Interviewer: The target is a YdeI/OmpD-associated family protein from Pseudomonadota: PKLSFTNQEAWEAWLETHGEAVAGVWLRIAKRSAEQSTVSYAEAVESALCYGWIDGQKQAENEHYWLQQFTPRTAKSIWSKINTAKAE

The starting nanobody, numbered sequentially along its chain, is: QVQLVETGGGLVQPGGSLRLSCTASGFSIKDYFMTWYRQAPGKQRELVAVINKSGRKTNYTDSVRGRFTISRDNTKNMVYLQMNSLKPEDTAVYYCNVALRDSWGQGTQVTVSS

Designer: All structures and outcomes here are computed rather than measured.

Interviewer: How does the nanobody's D31T mutant compare with the starting design in affinity?

Designer: It is predicted to match it closely. Position 31 lies in CDR1, where neither aspartate nor threonine keeps a steady contact with the target. Binder D62 comes to rest against target K76, without evident benefit. The starting design remains the incumbent, our best so far.

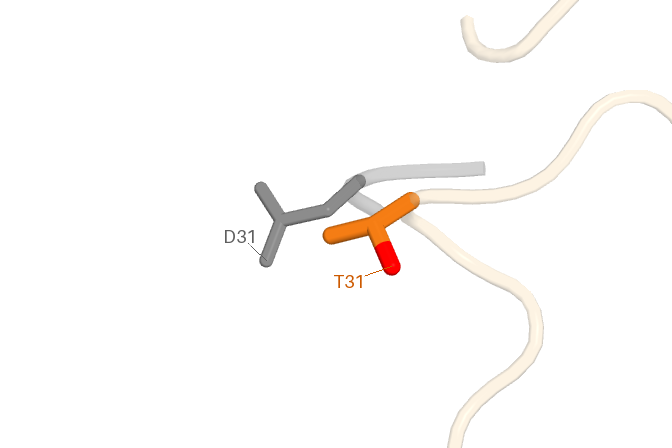
D31T, with no target residue near enough to draw; close-ups show old side chains in gray, new ones in orange and target residues in blue. Dashes in these pictures mark polar contacts in a single prediction; the description keeps to bonds found in a majority of the models.

Interviewer: Do S28A, Y32H, K57R and L100F together strengthen or weaken binding?

Designer: Neither; predicted binding stays about the same, so none is kept. Binder positions 28 and 32 stay off the target. In CDR2, R57 adds a salt bridge to target E16 and a hydrogen bond to the backbone of target C50. In CDR3, F100 retains target A42 and V45 but loses E46, while binder L47 leaves target L49. The gains and losses may cancel.

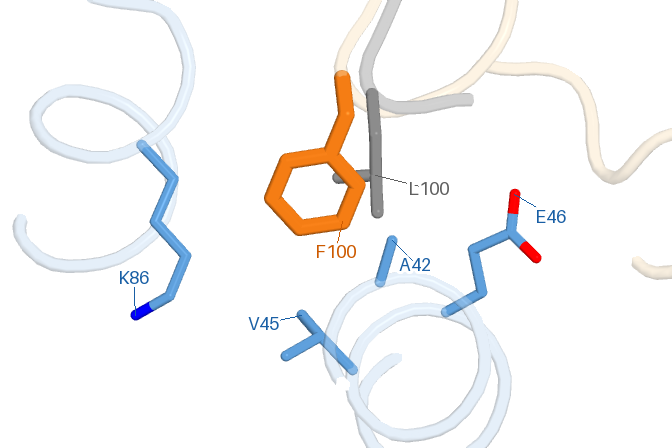
L100F with target A42, V45, E46 and K86.

Interviewer: Could V50M weaken the interaction?

Designer: Unlikely; it is expected to stay similar. Both side chains at this CDR2 position lie against target C50 and W79, but the longer methionine trades target L49 for E46. Binder L47 also loses target L49, and binder L100 loses target V45. The extra length seems only to rearrange the packing, and valine stays.

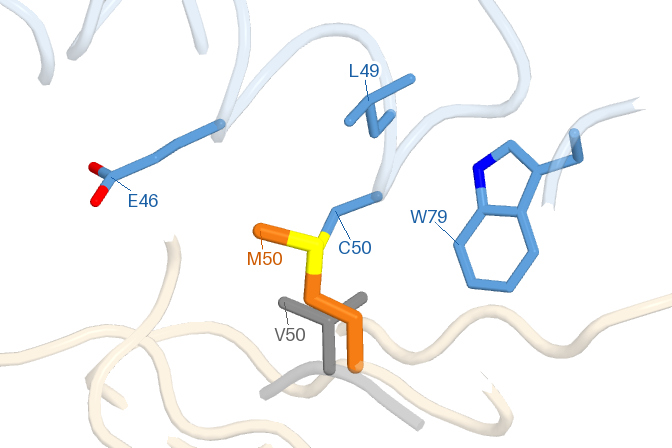
V50M with target E46, L49, C50 and W79.

Interviewer: Is the mutant with S28A, I29V, D31T and T58S a poorer binder than the incumbent?

Designer: No, it is predicted to be better, and all four substitutions carry forward. The contacts don't explain it: the three CDR1 positions have no lasting target contact before or after, and position 58 in CDR2 only grazes target C50 either way. An effect on loop shape is possible, but no single substitution can take the credit.

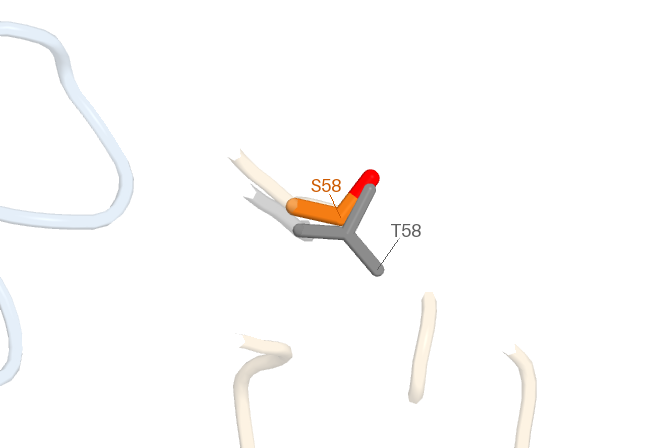
T58S, with no target residue near enough to draw.

Interviewer: Does A99L favor or disfavor binding?

Designer: It favors binding in the prediction and joins the incumbent. Alanine at this CDR3 position meets only target E46, whereas leucine also reaches L49 on the same helix. Covering that hydrophobic side chain plausibly accounts for the gain. Elsewhere, salt bridges from binder K53 to target E9 and binder D62 to target R73 disappear, as does a potentially repulsive approach of binder R65 to that arginine.

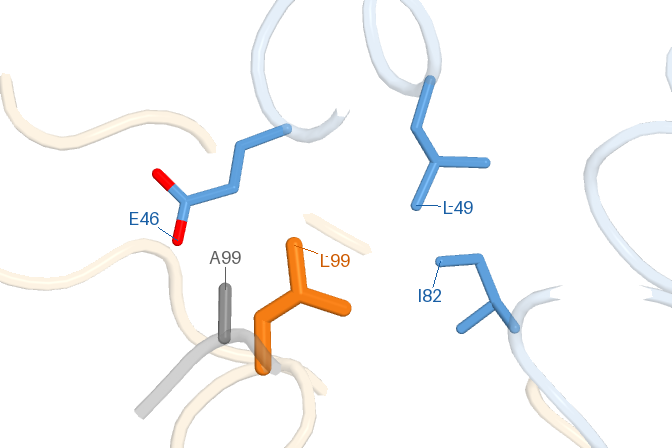
A99L with target E46, L49 and I82.

Interviewer: How should the mutant with V50M, S58T, L99G and L100Y rank against the incumbent?

Designer: Far below it in predicted binding. It cannot be placed reliably on the target, so its contacts are unknown. Glycine removes the side chain that covers target L49 and may loosen CDR3, but the four substitutions cannot be separated.

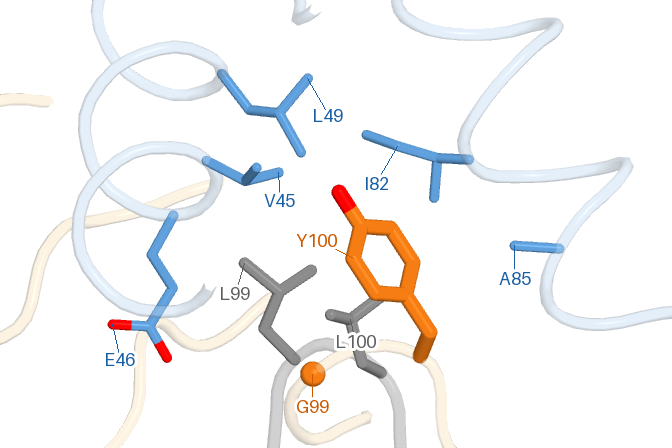
L100Y and L99G with target V45, E46, L49, I82 and A85.

Interviewer: How does N59H compare with the incumbent in affinity?

Designer: It is predicted to fall far short. This CDR2 asparagine hydrogen-bonds to the backbone of target L49 while lying against C50 and W79. Histidine keeps that packing and adds target A75, but loses the bond. A backbone partner has little freedom to adjust, which may be why the compact amide suits it better than a ring.

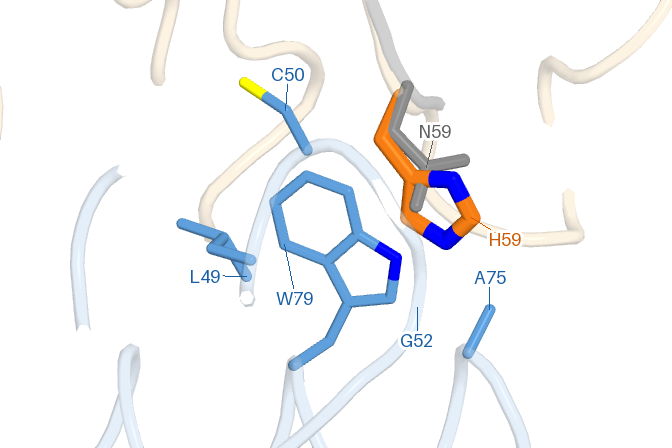
N59H with target L49, C50, G52, A75 and W79.

Interviewer: Is F33Y predicted to strengthen or weaken binding?

Designer: To weaken it. Either ring at this CDR1 position nestles among target Q8, E46, S47 and C50. Tyrosine adds hydrogen bonds to target E12 and S47, and binder L47 picks up target L49. Perhaps the new bonds fail to repay the cost of stripping water from the hydroxyl; added contacts need not improve a design.

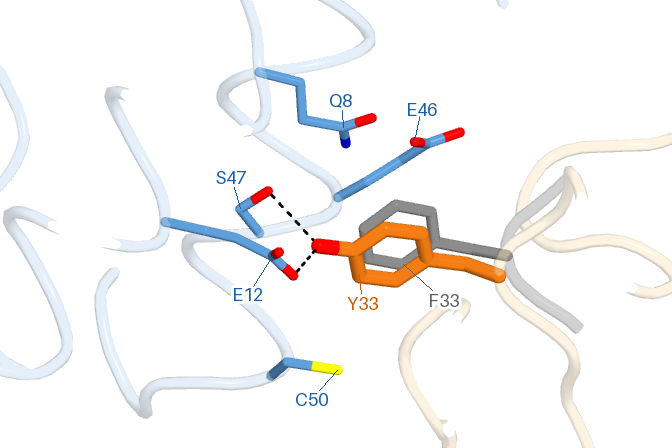
F33Y with target Q8, E12, E46, S47 and C50.

Interviewer: Could V50S, I51L, K53T and L99F together weaken the interaction?

Designer: Yes, the prediction is much weaker, with no trustworthy bound arrangement. In the incumbent, V50 covers target L49, C50 and W79, I51 just brushes target C50, K53 hydrogen-bonds to target Q8, and L99 meets target E46 and L49. A small polar serine seems ill suited to that hydrophobic patch, though any of the four could contribute.

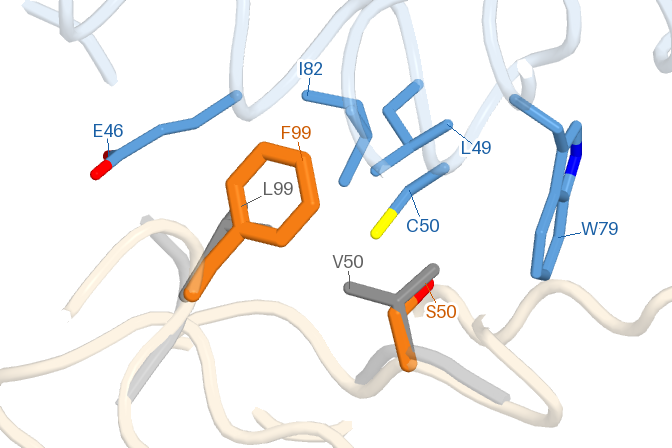
L99F and V50S, overlaid on the incumbent's pose, with target E46, L49, C50, W79 and I82.

Interviewer: Is the mutant with N52R, K57T, L99F and R101I a poorer binder than the incumbent?

Designer: Yes, it is predicted to be far poorer, and no convincing complex emerges. It replaces the asparagine that bonds to target E12, the lysine lying along target C50 and Y51, and the leucine on target E46 and L49, plus an arginine with no steady partner. L99F is shared with the previous mutant, but neither isolates it.

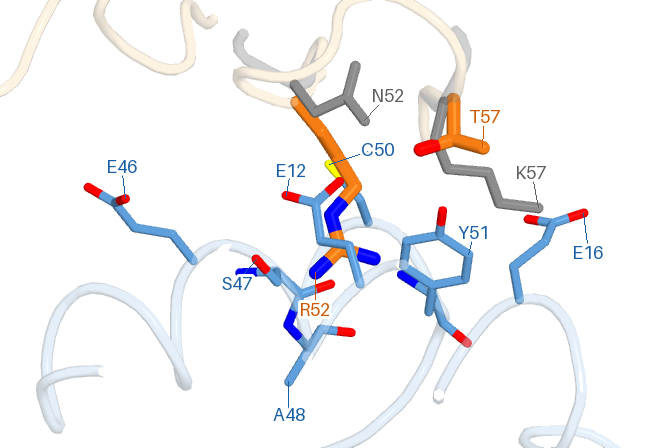
N52R and K57T, overlaid on the incumbent's pose, with target E12, E16, E46, S47, A48, C50 and Y51.

Interviewer: Does R101I alone favor or disfavor binding?

Designer: It is predicted to disfavor it. Neither side chain at this CDR3 position holds onto the target. Target R73 gains a salt bridge with binder D62 but also comes near the like charge of binder R65. These contacts offer no clear explanation, and arginine stays.

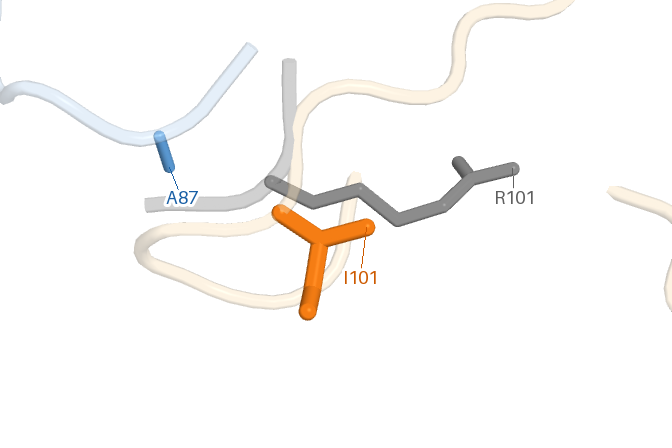
R101I with target A87.

Interviewer: Where does Y32H rank against the incumbent?

Designer: Level with it in predicted binding. Although it neighbors binder F33 in CDR1, neither tyrosine nor histidine engages the target consistently, which fits the neutral result. Tyrosine is retained.

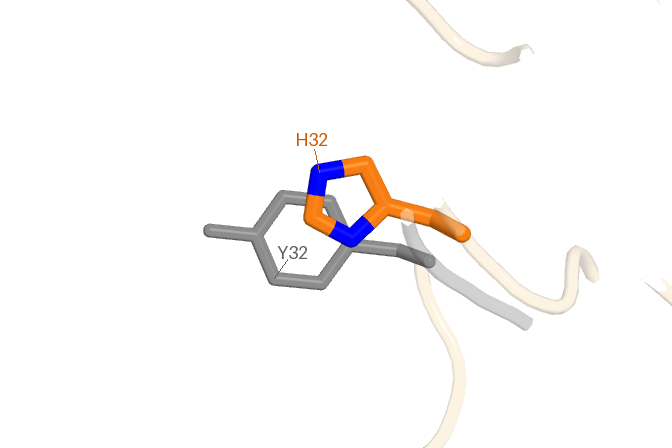
Y32H, with no target residue near enough to draw.

Interviewer: How does L100F alone compare with the incumbent in affinity?

Designer: It is predicted to outperform it, and becomes the new incumbent. By now, binder L100 only skims target I82, A85 and K86. Phenylalanine settles against target V45, E46 and K86, so its broad ring appears to bridge two helices. The earlier mutant containing L100F shows no gain, but it has other substitutions and alanine at 99, so context may matter.

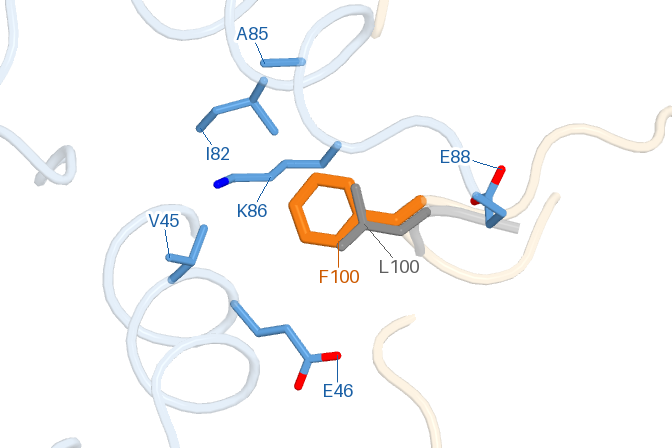
L100F with target V45, E46, I82, A85, K86 and E88.

Interviewer: Do V29I, T31N, S58T and F100L strengthen or weaken binding?

Designer: They are predicted to weaken it greatly. Binder positions 29 and 31 remain out of contact, and 58 still grazes target C50. Leucine at 100 keeps target K86 but gives up V45 and E46. That lost packing probably contributes, despite a salt bridge gained between binder D62 and target R73, though the other substitutions may share the blame.

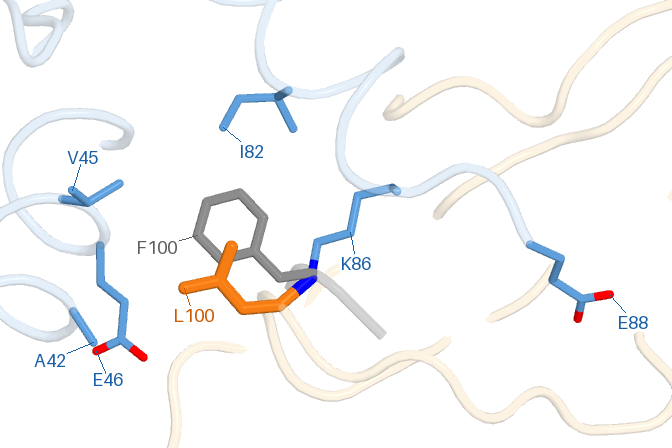
F100L with target A42, V45, E46, I82, K86 and E88.

Interviewer: Could T31D, F33Y, S58T and F100L weaken the interaction?

Designer: Yes, a large loss is expected. Binder Y33 again bonds to target E12 and S47, while L100 exchanges phenylalanine's partners for target A42 alone. Contacts at 31 and 58 are unchanged, and binder K53 gains a salt bridge to target E9. Single substitutions favor phenylalanine at both 33 and 100, so two penalties may be combining.

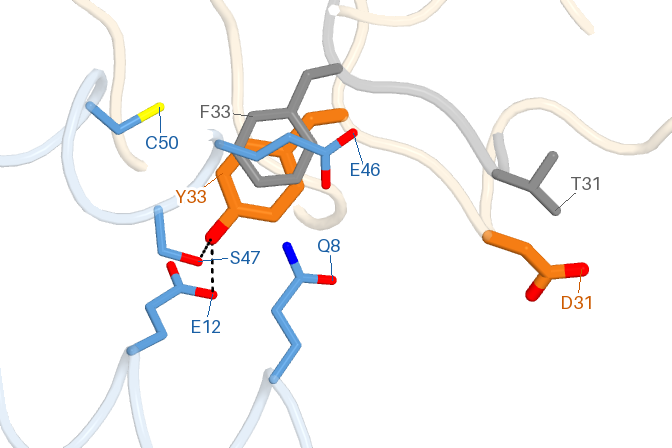
F33Y and T31D with target Q8, E12, E46, S47 and C50.

Interviewer: Is the F33M mutant a poorer binder than the incumbent?

Designer: Yes, far poorer by prediction. Methionine retains target E46 and C50 but loses Q8 and S47, and a salt bridge from binder D62 to target R73 does not rescue it. Taken with F33Y, this suggests the site prefers a flat, wholly nonpolar ring.

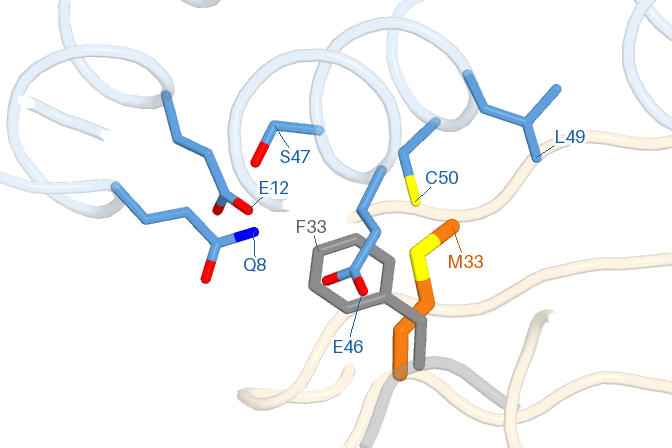
F33M with target Q8, E12, E46, S47, L49 and C50.

Interviewer: Does N59V favor or disfavor binding?

Designer: It disfavors predicted binding. Valine still touches target C50 and W79, and binder L47 gains target I82, but valine's side chain cannot hydrogen-bond to the backbone of target L49. Histidine loses the same bond, strengthening the inference that it matters.

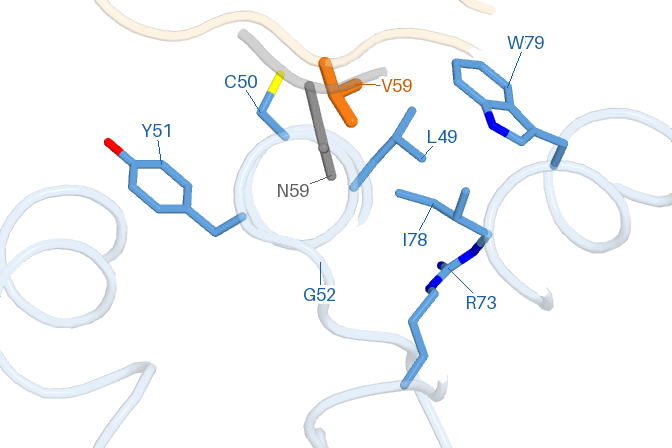
N59V with target L49, C50, Y51, G52, R73, I78 and W79.

Interviewer: How should the mutant with F33Y, K57R, L99A and F100L rank against the incumbent?

Designer: Far below it in computed binding. Binder Y33 bonds to target E12 and S47, and binder R57 to the backbone of target C50. However, A99 no longer reaches target L49, L100 merely brushes target E46, and binder N59 slips off target W79. The added hydrogen bonds apparently cannot make up for the lost packing.

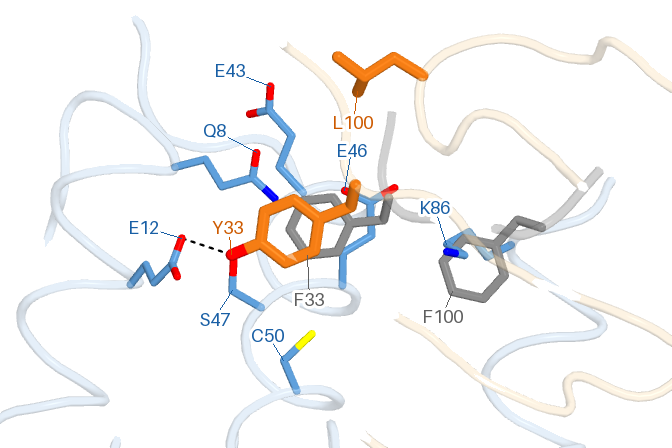
F33Y and F100L with target Q8, E12, E43, E46, S47, C50 and K86.

Interviewer: How does L99P compare with the incumbent in affinity?

Designer: It is predicted to fall short. Like alanine, proline touches target E46 but misses L49, again suggesting that leucine's reach is useful. It may also constrain the CDR3 backbone. Binder F100 gains target A42 and binder D62 pairs with target R73, but leucine stays.

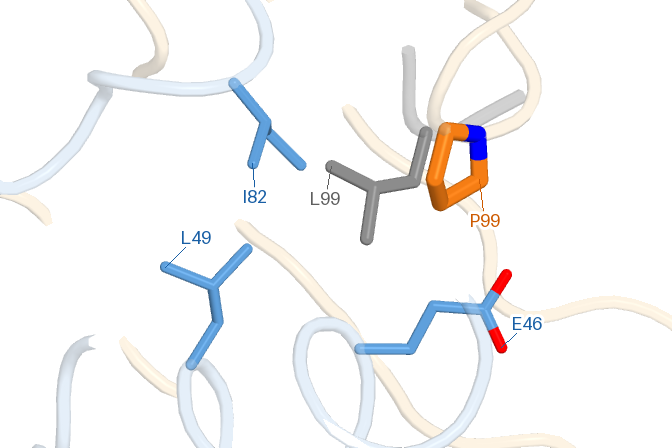
L99P with target E46, L49 and I82.

Interviewer: Which design is best overall?

Designer: The one carrying S28A, I29V, D31T, T58S, A99L and L100F. Its predicted binding is far better than the starting design's, with moderate confidence in the modelled interface. Its sequence is: QVQLVETGGGLVQPGGSLRLSCTASGFAVKTYFMTWYRQAPGKQRELVAVINKSGRKSNYTDSVRGRFTISRDNTKNMVYLQMNSLKPEDTAVYYCNVLFRDSWGQGTQVTVSS

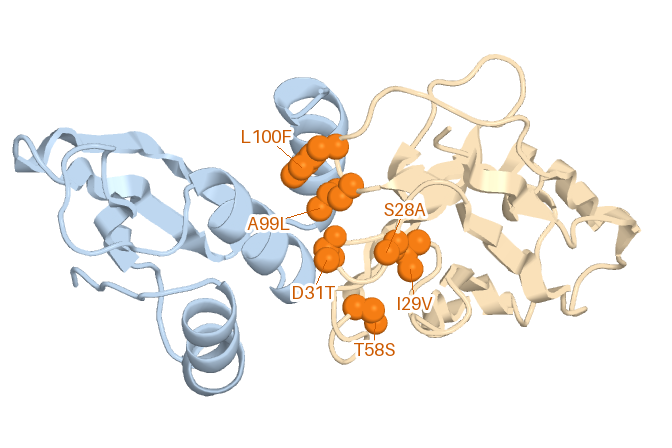
The whole final complex, with the target pale blue, the binder pale orange and side chains that differ from the start as orange spheres.

Interviewer: What does this target want from a binder?

Designer: The predictions favor close packing over the target helix spanning V45 to Y51, and on nearby W79. On the binder, that means phenylalanine at 33, leucine at 99 to reach target L49, and, alongside it, phenylalanine at 100 to span target V45, E46 and K86. Position 50 accepts hydrophobic valine or methionine, while 59 prefers asparagine, probably for its bond to the target backbone.

Binder N52 and K53 bond to target E12 and Q8, binder K57 lies along target C50 and Y51, and framework L47 and T61 rest on target W79, though no mutant isolates their importance. The predictions also favor keeping binder R101 and the group A28, V29, T31 and S58, for reasons the contacts leave open.

They argue against tyrosine or methionine at 33, histidine or valine at 59, shorter side chains at 99, and trading close nonpolar packing for extra polar contacts.